# Minibinder variants against AP complex subunit sigma

The target is AP complex subunit sigma: MMHFMLLFSRQGKLRLQKWYVAHPDKVKKKITRELITTILARKPKMCSFLEWKELKVVYKRYASLYFCCAIEQNDNELLTLEIIHRYVELLDKYFGSVCELDIIFNFEKAYFILDELLLGGGNTGDY

The starting minibinder is: PPPTRADFTEAEVAAIKARVKDREQAEAVRRHFEGLMAEGGDPPDPEFDRAMDLLDIVLDERERQ

Co-folded model of the target and the binder:
């Protein structure tokens, strides 16, 4: 099960967050800050996978944005990376070379595309 | 002091003009990202603040038409 999807800038500023597991807002803030800090401290050539607490984290940078997804230990991290790639492809199709300003000024569309991908297409490839 | 049109490059102006719609969008963007940044516990976001200042300038200019 996917726990969350985050988009953040190279400067560590959160641009999109989607949570699939309930947490108090204070817990979400702590997880978000710690994870962003950890990812940004890693060298650019490090692999797109890391162990985070009891979760697996899959992340990838596209232009000025980081896409970050947390999944359970029994979930497929390669499939999750493919979901990230597909989300970027859909954003590029809609916005035409998507950049951070597109996410900021059209955040509702960015959320809508993510929901369509995950709820209509899913992370199993069944849709 | 509040920024003015002269404080922005033409590239910045073009990028904002291409993406701005109206005051309703501007308010929704502000509300959303101000809430989001507060939840993330992040320091000030000067790139966002700069974009929002220019957004106001562009919308003010359109309204004078």
């Amino acid at each position: 099960m996917m726990h969350f999807m985050l988009l953040f800038s190279r400067q560590g500023k959160l641009r999109l967050q989607k949570w699939y597991v309930a947490h108090p807002d204070k817990v979400k803030k702590k997880i978000t800050r710690e994870l962003i800090t950890t990812i940004l401290a890693r060298k650019p050539k490090m692999c797109s996978f890391l162990e985070w607490k009891e979760l697996k984290v899959v992340y990838k940078r596209y232009a000025s944005l980081y896409f970050c997804c947390a999944i359970e230990q029994n979930d497929n991290e390669l499939l999750t990376l493919e979901i990230i790639h597909r989300y970027v492809e859909l954003l590029d199709k809609y916005f035409g070379s998507v950049c951070e300003l597109d996410i900021i000024f059209n955040f509702e569309k960015a959320y809508f595309i993510l929901d369509e991908l995950l709820l209509g297409g899913g992370n199993t490839g069944d849709y | 002091p509040p920024p003015t049109r002269a404080d922005f490059t033409e590239a910045e102006v073009a990028a904002i003009k291409a993406r701005v719609k109206d005051r309703e969008q501007a308010e929704a963007v502000r509300r959303h990202f101000e809430g989001l940044m507060a939840e993330g516990g992040d320091p000030p976001d000067p790139e966002f603040d700069r974009a929002m200042d220019l957004l106001d300038i562009v919308l003010d200019e359109r309204e004078r038409q």

All structures and effects on binding described here come from computational prediction, and none has been measured at the bench.

Design 1. Binder Phe33 to His, with Gly40 to Asn, gives stronger predicted binding than the start. In helix 2, Phe33 lies against target Arg15, Ile104 and Phe107, whereas histidine only grazes Arg15. Asn40 adds a hydrogen bond to the backbone of target Gly12 and rests on Leu14, and binder His32 gains a hydrogen bond to target Tyr111. These gains may outweigh the lost packing, though neither mutation is isolated. This design becomes the incumbent, the one on which further mutations are made.

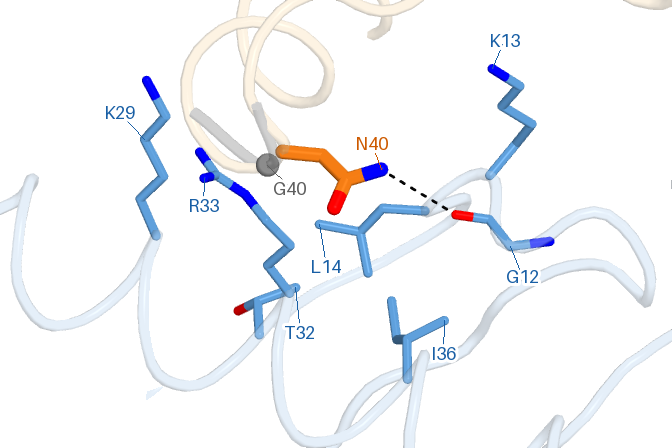
Gly40 to Asn near target Gly12 and Leu14, with the old side chain gray, the new one orange and target residues blue. In every panel, a dashed line is a polar contact in that particular model; the discussion ignores those that don't recur across predictions.

Design 2. Ile16 to Arg and Arg19 to Leu are predicted to diminish binding greatly. Arg16 keeps the isoleucine's contacts from helix 1 to target Leu101 and Phe105, but Leu19 retains only Phe105, giving up Leu101 and the salt bridge to Asp102. Binder Gln25 also loses its hydrogen bond to the target backbone. A positive charge one turn away apparently cannot replace Arg19.

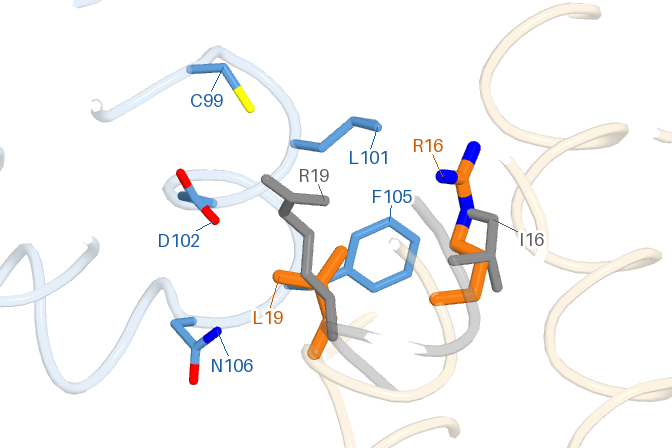
Ile16 to Arg and Arg19 to Leu beside target Leu101, Asp102 and Phe105.

Design 3. With Asp45 to Met and Leu55 to Phe, predicted binding is far weaker. In the incumbent, loop residue Asp45 pairs with target Arg15 and leans on Lys13, while Leu55 in helix 3 meets target Phe105. Methionine cannot form that salt bridge, but the mutant has no reliably modelled placement, so its contacts are unknown.

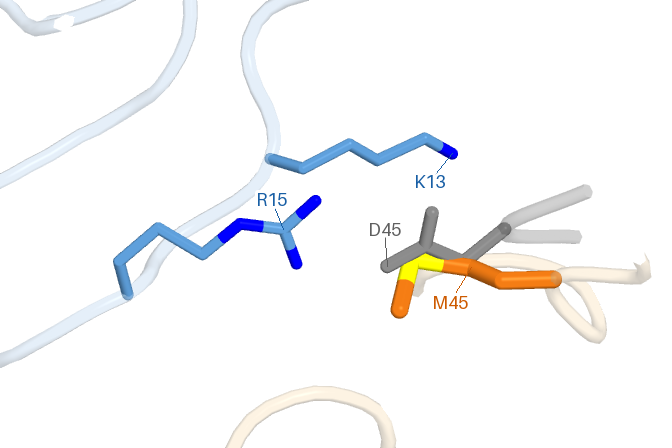
Asp45 to Met with target Lys13 and Arg15.

Design 4. Gln25 to Lys, paired with Leu55 to Phe, sharply weakens predicted binding. Lys25 keeps the hydrogen bond from helix 2 to the backbone of target Phe105 and adds a salt bridge to Glu108. Binder Phe55, now joined by Met52, still contacts that phenylalanine. These contacts do not explain the loss, although sharing Phe55 with design 3 casts suspicion on the larger ring.

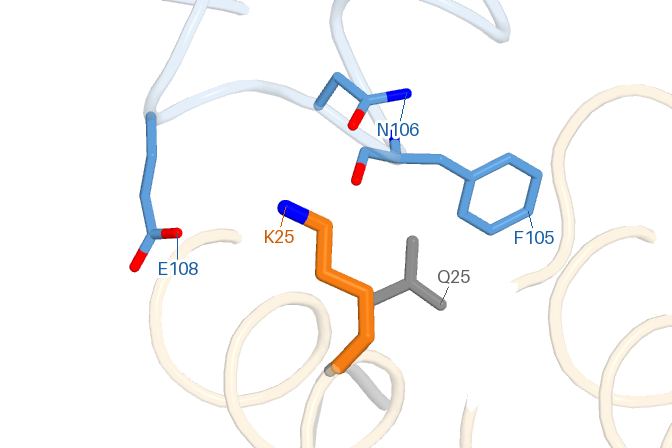
Gln25 to Lys near target Phe105, Asn106 and Glu108.

Design 5. Leu36 to Val and Glu39 to Gly leave predicted binding about the same, and the incumbent stays. The shorter valine reaches target Leu14 but no longer Arg15 or Gln17. Gly39 loses Gln17 too, yet removes a negative charge near target Asp25. Lost packing and relieved repulsion may cancel.

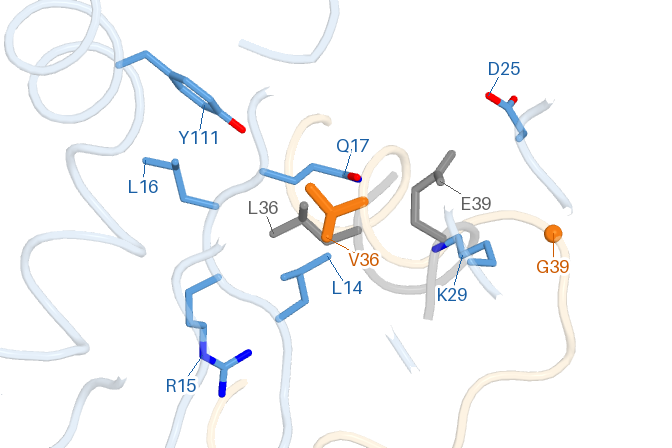
Leu36 to Val and Glu39 to Gly with target Leu14, Arg15, Gln17 and Asp25.

Design 6. Ala15 to Leu and His33 to Tyr make predicted binding much weaker. Both larger side chains make fuller contact, Leu15 with target Leu101 and Tyr33 with target Arg15. However, binder Ile16 loses Leu101, and binder His32 loses its hydrogen bond to target Tyr111, so the added bulk may disturb useful neighbours.

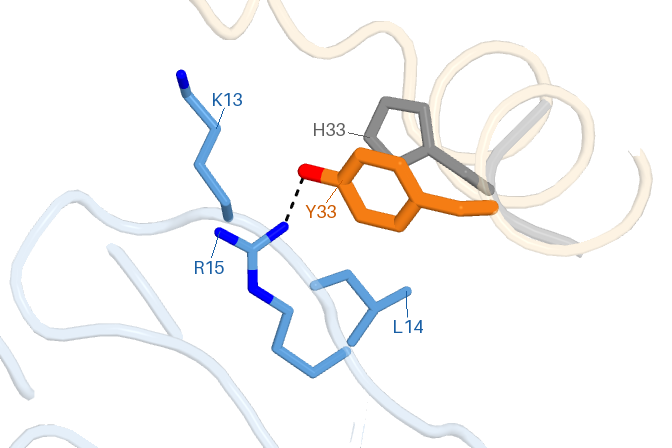
His33 to Tyr beside target Lys13, Leu14 and Arg15.

Design 7. Arg19 to Met with Leu36 to Phe is predicted to diminish binding severely. No dependable arrangement of the complex emerges. Methionine lacks the charge to pair with target Asp102, and phenylalanine may fit poorly where leucine meets target Leu14, Arg15 and Gln17; either could be responsible.

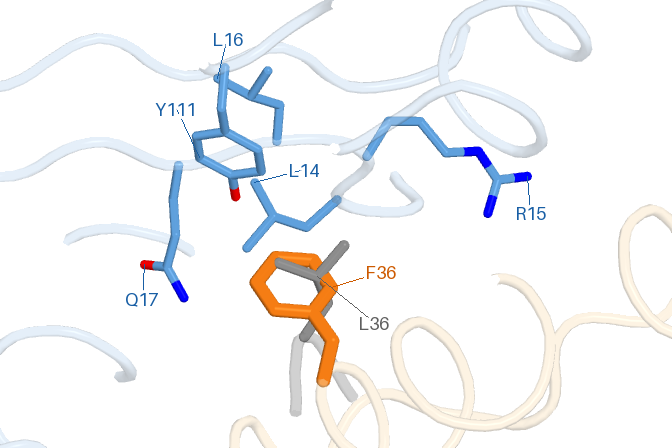
Leu36 to Phe near target Leu14, Arg15 and Gln17.

Design 8. Glu39 to Ala and Gly41 to Lys are predicted to boost binding, and both enter the incumbent. Ala39 gives up target Gln17 and only brushes Lys29, but it takes a carboxylate away from Asp25. In the loop, Gly41 lightly touches target Lys29 and Arg33, while Lys41 finds no lasting partner. Since packing does not improve, better charge balance is a plausible explanation.

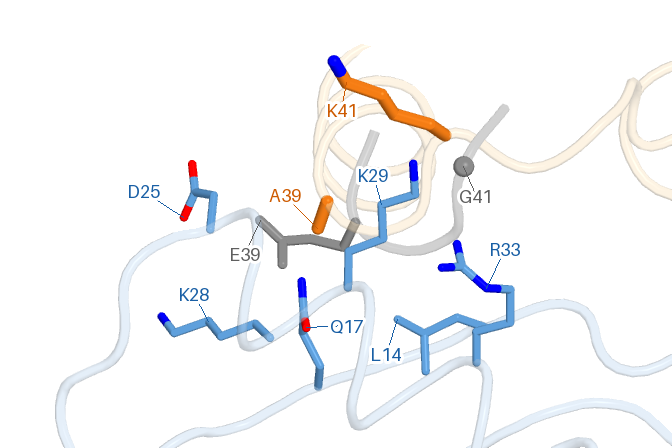
Glu39 to Ala and Gly41 to Lys with target Gln17, Asp25, Lys29 and Arg33.

Design 9. For His33 to Phe with Ala39 to Glu, predicted binding is far weaker than the incumbent's. Phe33 regains target Arg15, Ile104 and Phe107, and Glu39 hydrogen bonds to target Gln17 and, through backbone, to Lys29. The interface looks richer, so the contacts leave this result unexplained.

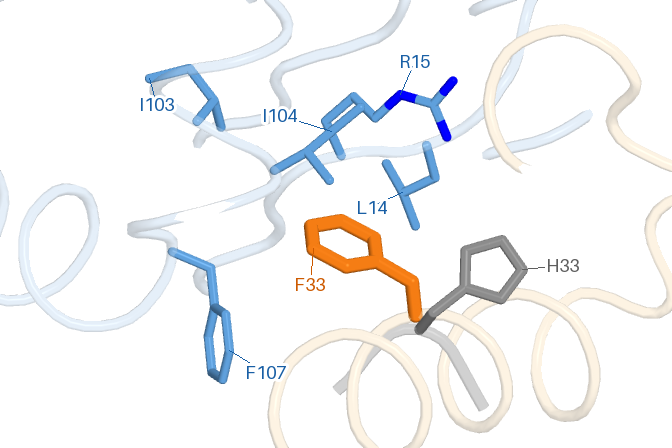
His33 to Phe among target Arg15, Ile104 and Phe107.

Design 10. His32 to Met and His33 to Trp greatly diminish predicted binding, and the binder cannot be placed with confidence. The incumbent's His32 sits against target Phe107 and Tyr111 and hydrogen bonds to the latter. Methionine is a poor substitute for that polar ring, and tryptophan may be too large next door.

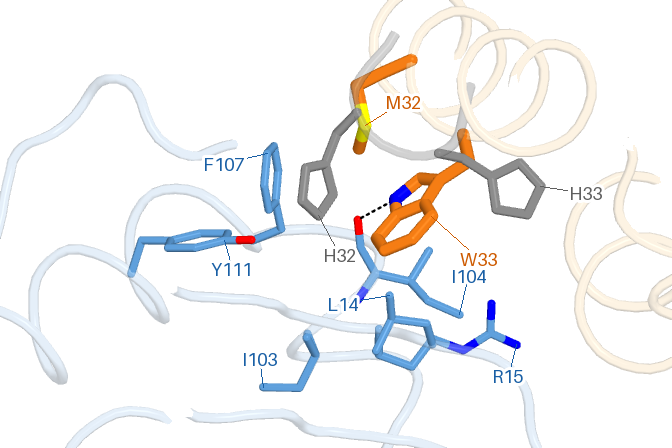
His32 to Met and His33 to Trp near target Arg15, Phe107 and Tyr111.

Design 11. Gln25 to Lys and His32 to Glu yield much weaker predicted binding. Lys25 trades the backbone hydrogen bond to target Phe105 for a salt bridge to Glu108. Glu32 still touches target Phe107 and hydrogen bonds to Tyr111, but no longer packs against the tyrosine. Binder Ile16, Arg19 and Glu47 also lose packing contacts, which suggests a shift that new contacts around target Phe105 do not repay.

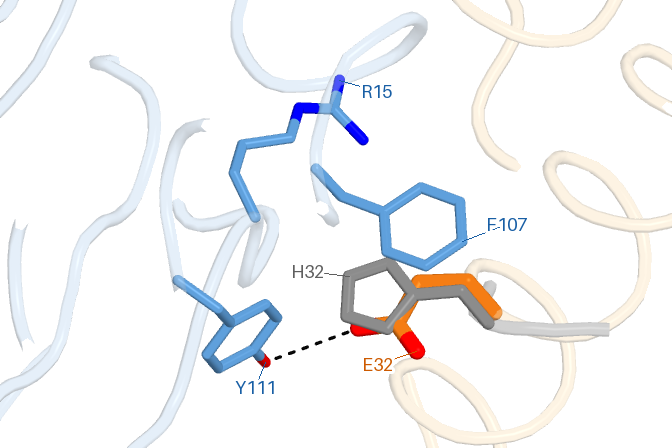
His32 to Glu with target Arg15, Phe107 and Tyr111.

Design 12. His33 to Phe, Lys41 to Gly and Leu55 to Ala together give stronger predicted binding and a new incumbent. Phe33 again spans target Arg15, Ile104 and Phe107, and Gly41 makes a backbone hydrogen bond to target Arg33. Ala55 still touches target Phe105, and binder Val20 and Met52 join it, although His32 loses its hydrogen bond. The smaller alanine may let the helices close around Phe105, but credit belongs to the set. Designs 1 and 9 suggest that the value of Phe33 depends on its company.

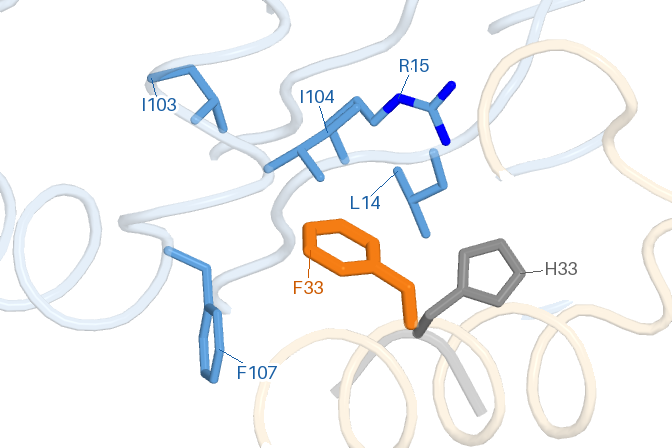
His33 to Phe beside target Arg15, Ile104 and Phe107.

Design 13. Ile16 to Tyr and Glu47 to Ser are predicted to diminish binding sharply. Tyr16 keeps target Leu101 and Phe105. Ser47, in helix 3, escapes the like charge of target Glu100, but loses Gln11 and scarcely reaches Arg15. An awkwardly fitting ring or the lost contact could be the cause; the pair does not tell us which.

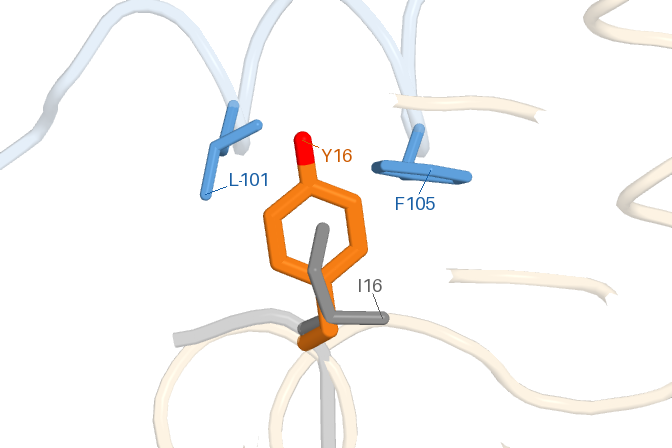
Ile16 to Tyr with target Leu101 and Phe105.

Design 14. With Val29 to Tyr and Pro44 to Asp, predicted binding is much weaker. From helix 2, Tyr29 keeps target Ile104, Phe105 and Phe107 and adds Asn106. Asp44 preserves the backbone hydrogen bond to target Lys13, which gains a salt bridge from binder Asp42. Nothing in these contacts accounts for the drop, though crowding by tyrosine or a looser loop without proline might.

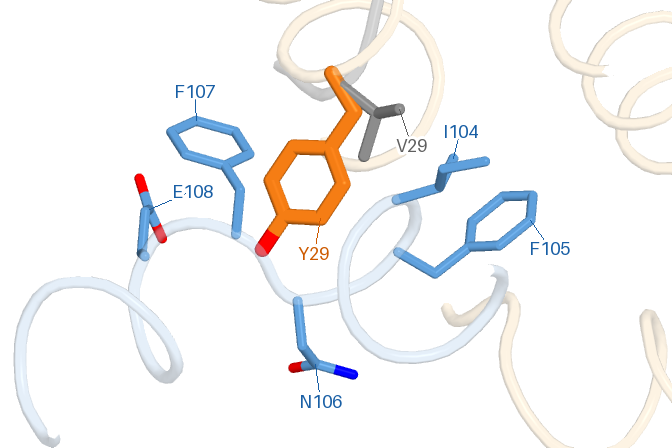
Val29 to Tyr near target Ile104, Phe105, Asn106 and Phe107.

Design 15. Gln25 to Glu, Leu36 to Glu and Gly41 to Lys weaken predicted binding. Glu25, lacking glutamine's amide donor, loses the hydrogen bond to target Phe105. Glu36 leaves target Leu14 and Arg15 and only skims Gln17, and Lys41 drops the backbone bond to target Arg33. New hydrogen bonds from binder Lys21 and Asn40 seem insufficient to compensate.

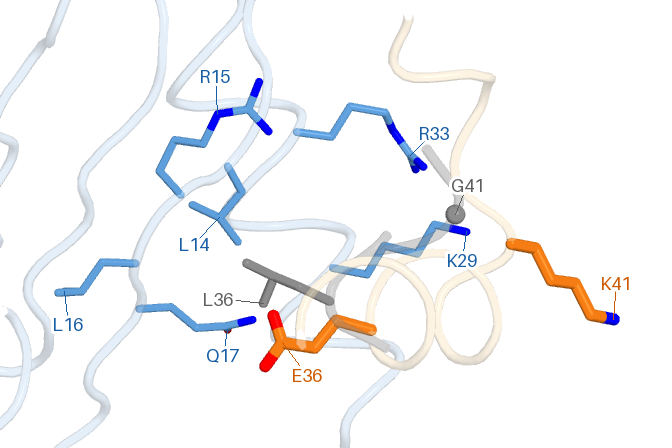
Leu36 to Glu and Gly41 to Lys with target Leu14, Gln17, Lys29 and Arg33.

Design 16. Ala39 to Glu, Asp53 to Ala and Val58 to Ile leave predicted binding essentially unchanged and are not kept. Glu39 hydrogen bonds to target Gln17, while the two helix 3 positions make no persistent contact before or after. Glutamate at 39 thus appears tolerable in this setting.

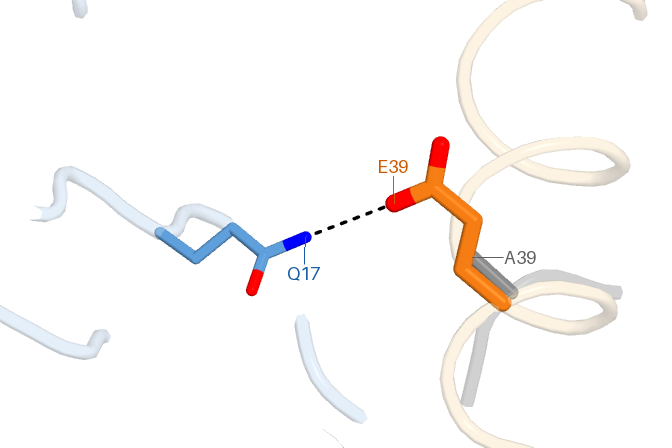
Ala39 to Glu beside target Gln17.

Design 17. Val29 to Tyr and Asn40 to Thr make predicted binding far weaker, with no trustworthy model of the complex. The incumbent's Asn40 makes a backbone hydrogen bond to target Arg33, which a branched threonine might disturb. Tyr29 is shared with design 14, making excess bulk there the simpler suspect.

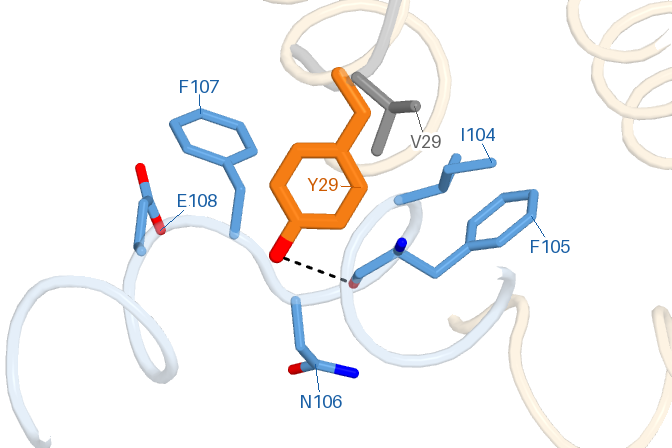
Val29 to Tyr with target Ile104, Phe105 and Phe107.

Design 18. Ala39 to Glu, Gly41 to Asp and Leu54 to Tyr are predicted to diminish binding. Glu39 bonds to target Gln17, and Asp41 exchanges the backbone bond to target Arg33 for a salt bridge to Lys29. Binder position 54 stays off the interface. Glycine's backbone freedom may be worth more here than the ion pair, though the mutations are not separated.

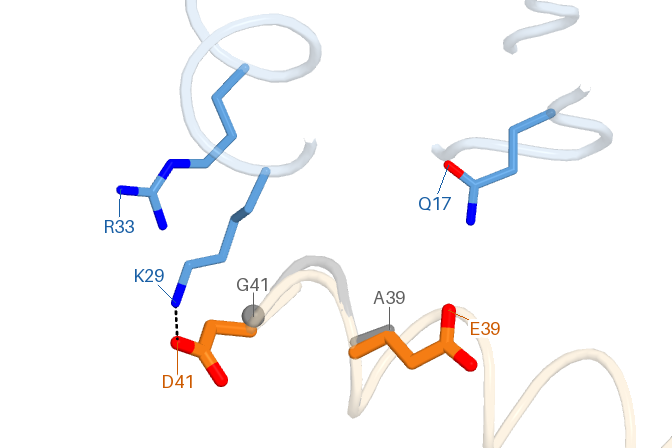
Ala39 to Glu and Gly41 to Asp near target Gln17, Lys29 and Arg33.

Design 19. After Asn40 to Ala and Pro43 to Gln, predicted binding is about level, so the incumbent holds. Ala40 keeps the backbone bond to target Arg33, which needs no asparagine side chain, and touches Leu14. Gln43 loses the backbone bond to target Lys13, perhaps offset by a new one between binder Ala38 and target Lys29.

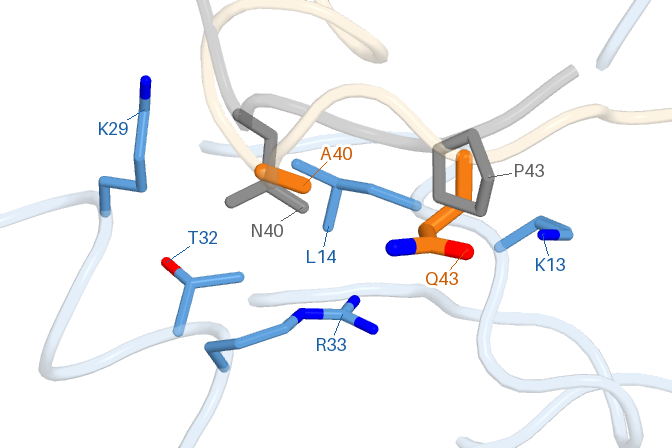
Asn40 to Ala and Pro43 to Gln with target Lys13, Leu14 and Arg33.

The best overall is design 12: PPPTRADFTEAEVAAIKARVKDREQAEAVRRHFEGLMAANGDPPDPEFDRAMDLADIVLDERERQ

It differs from the start by Glu39 to Ala, Gly40 to Asn and Leu55 to Ala. Its predicted binding is far stronger than the start's, and its interface is modelled with confidence.

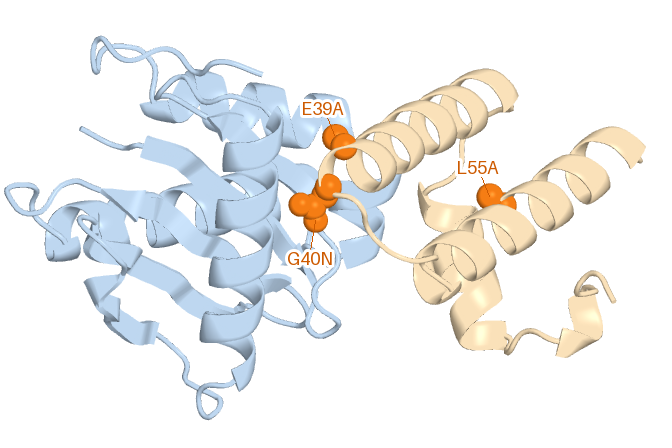
The final complex, with the target pale blue, the binder pale orange and side chains that differ from the start as orange spheres.

The predictions favor a binder that covers the target's hydrophobic Leu101, Ile104, Phe105 and Phe107 with aliphatic side chains at Ile16, Val20, Val29, Met52 and Ala55, and rings at Phe33 and Phe48. Histidine also serves at 33 in some combinations. Alongside, binder His32 lays a polar ring against target Phe107 and Tyr111, and binder Leu36 covers target Leu14, Arg15 and Gln17.

Around this core, they favor a positive Arg19 facing target Asp102, a negative Asp45 facing target Arg15, and the neutral amide of Gln25 at the backbone of target Phe105. Backbone hydrogen bonds tie binder positions 40 and 41 to target Arg33, and 43 and 44 to target Lys13. A small neutral residue is the safer choice at binder position 39.

They disfavor designs that remove Arg19 or Asp45, put a charge at 25, replace His32, or bring large rings to binder positions 16, 29, 36 or 55, although each of these warnings rests on combined mutations. An extra salt bridge or added contact does not by itself mean stronger predicted binding.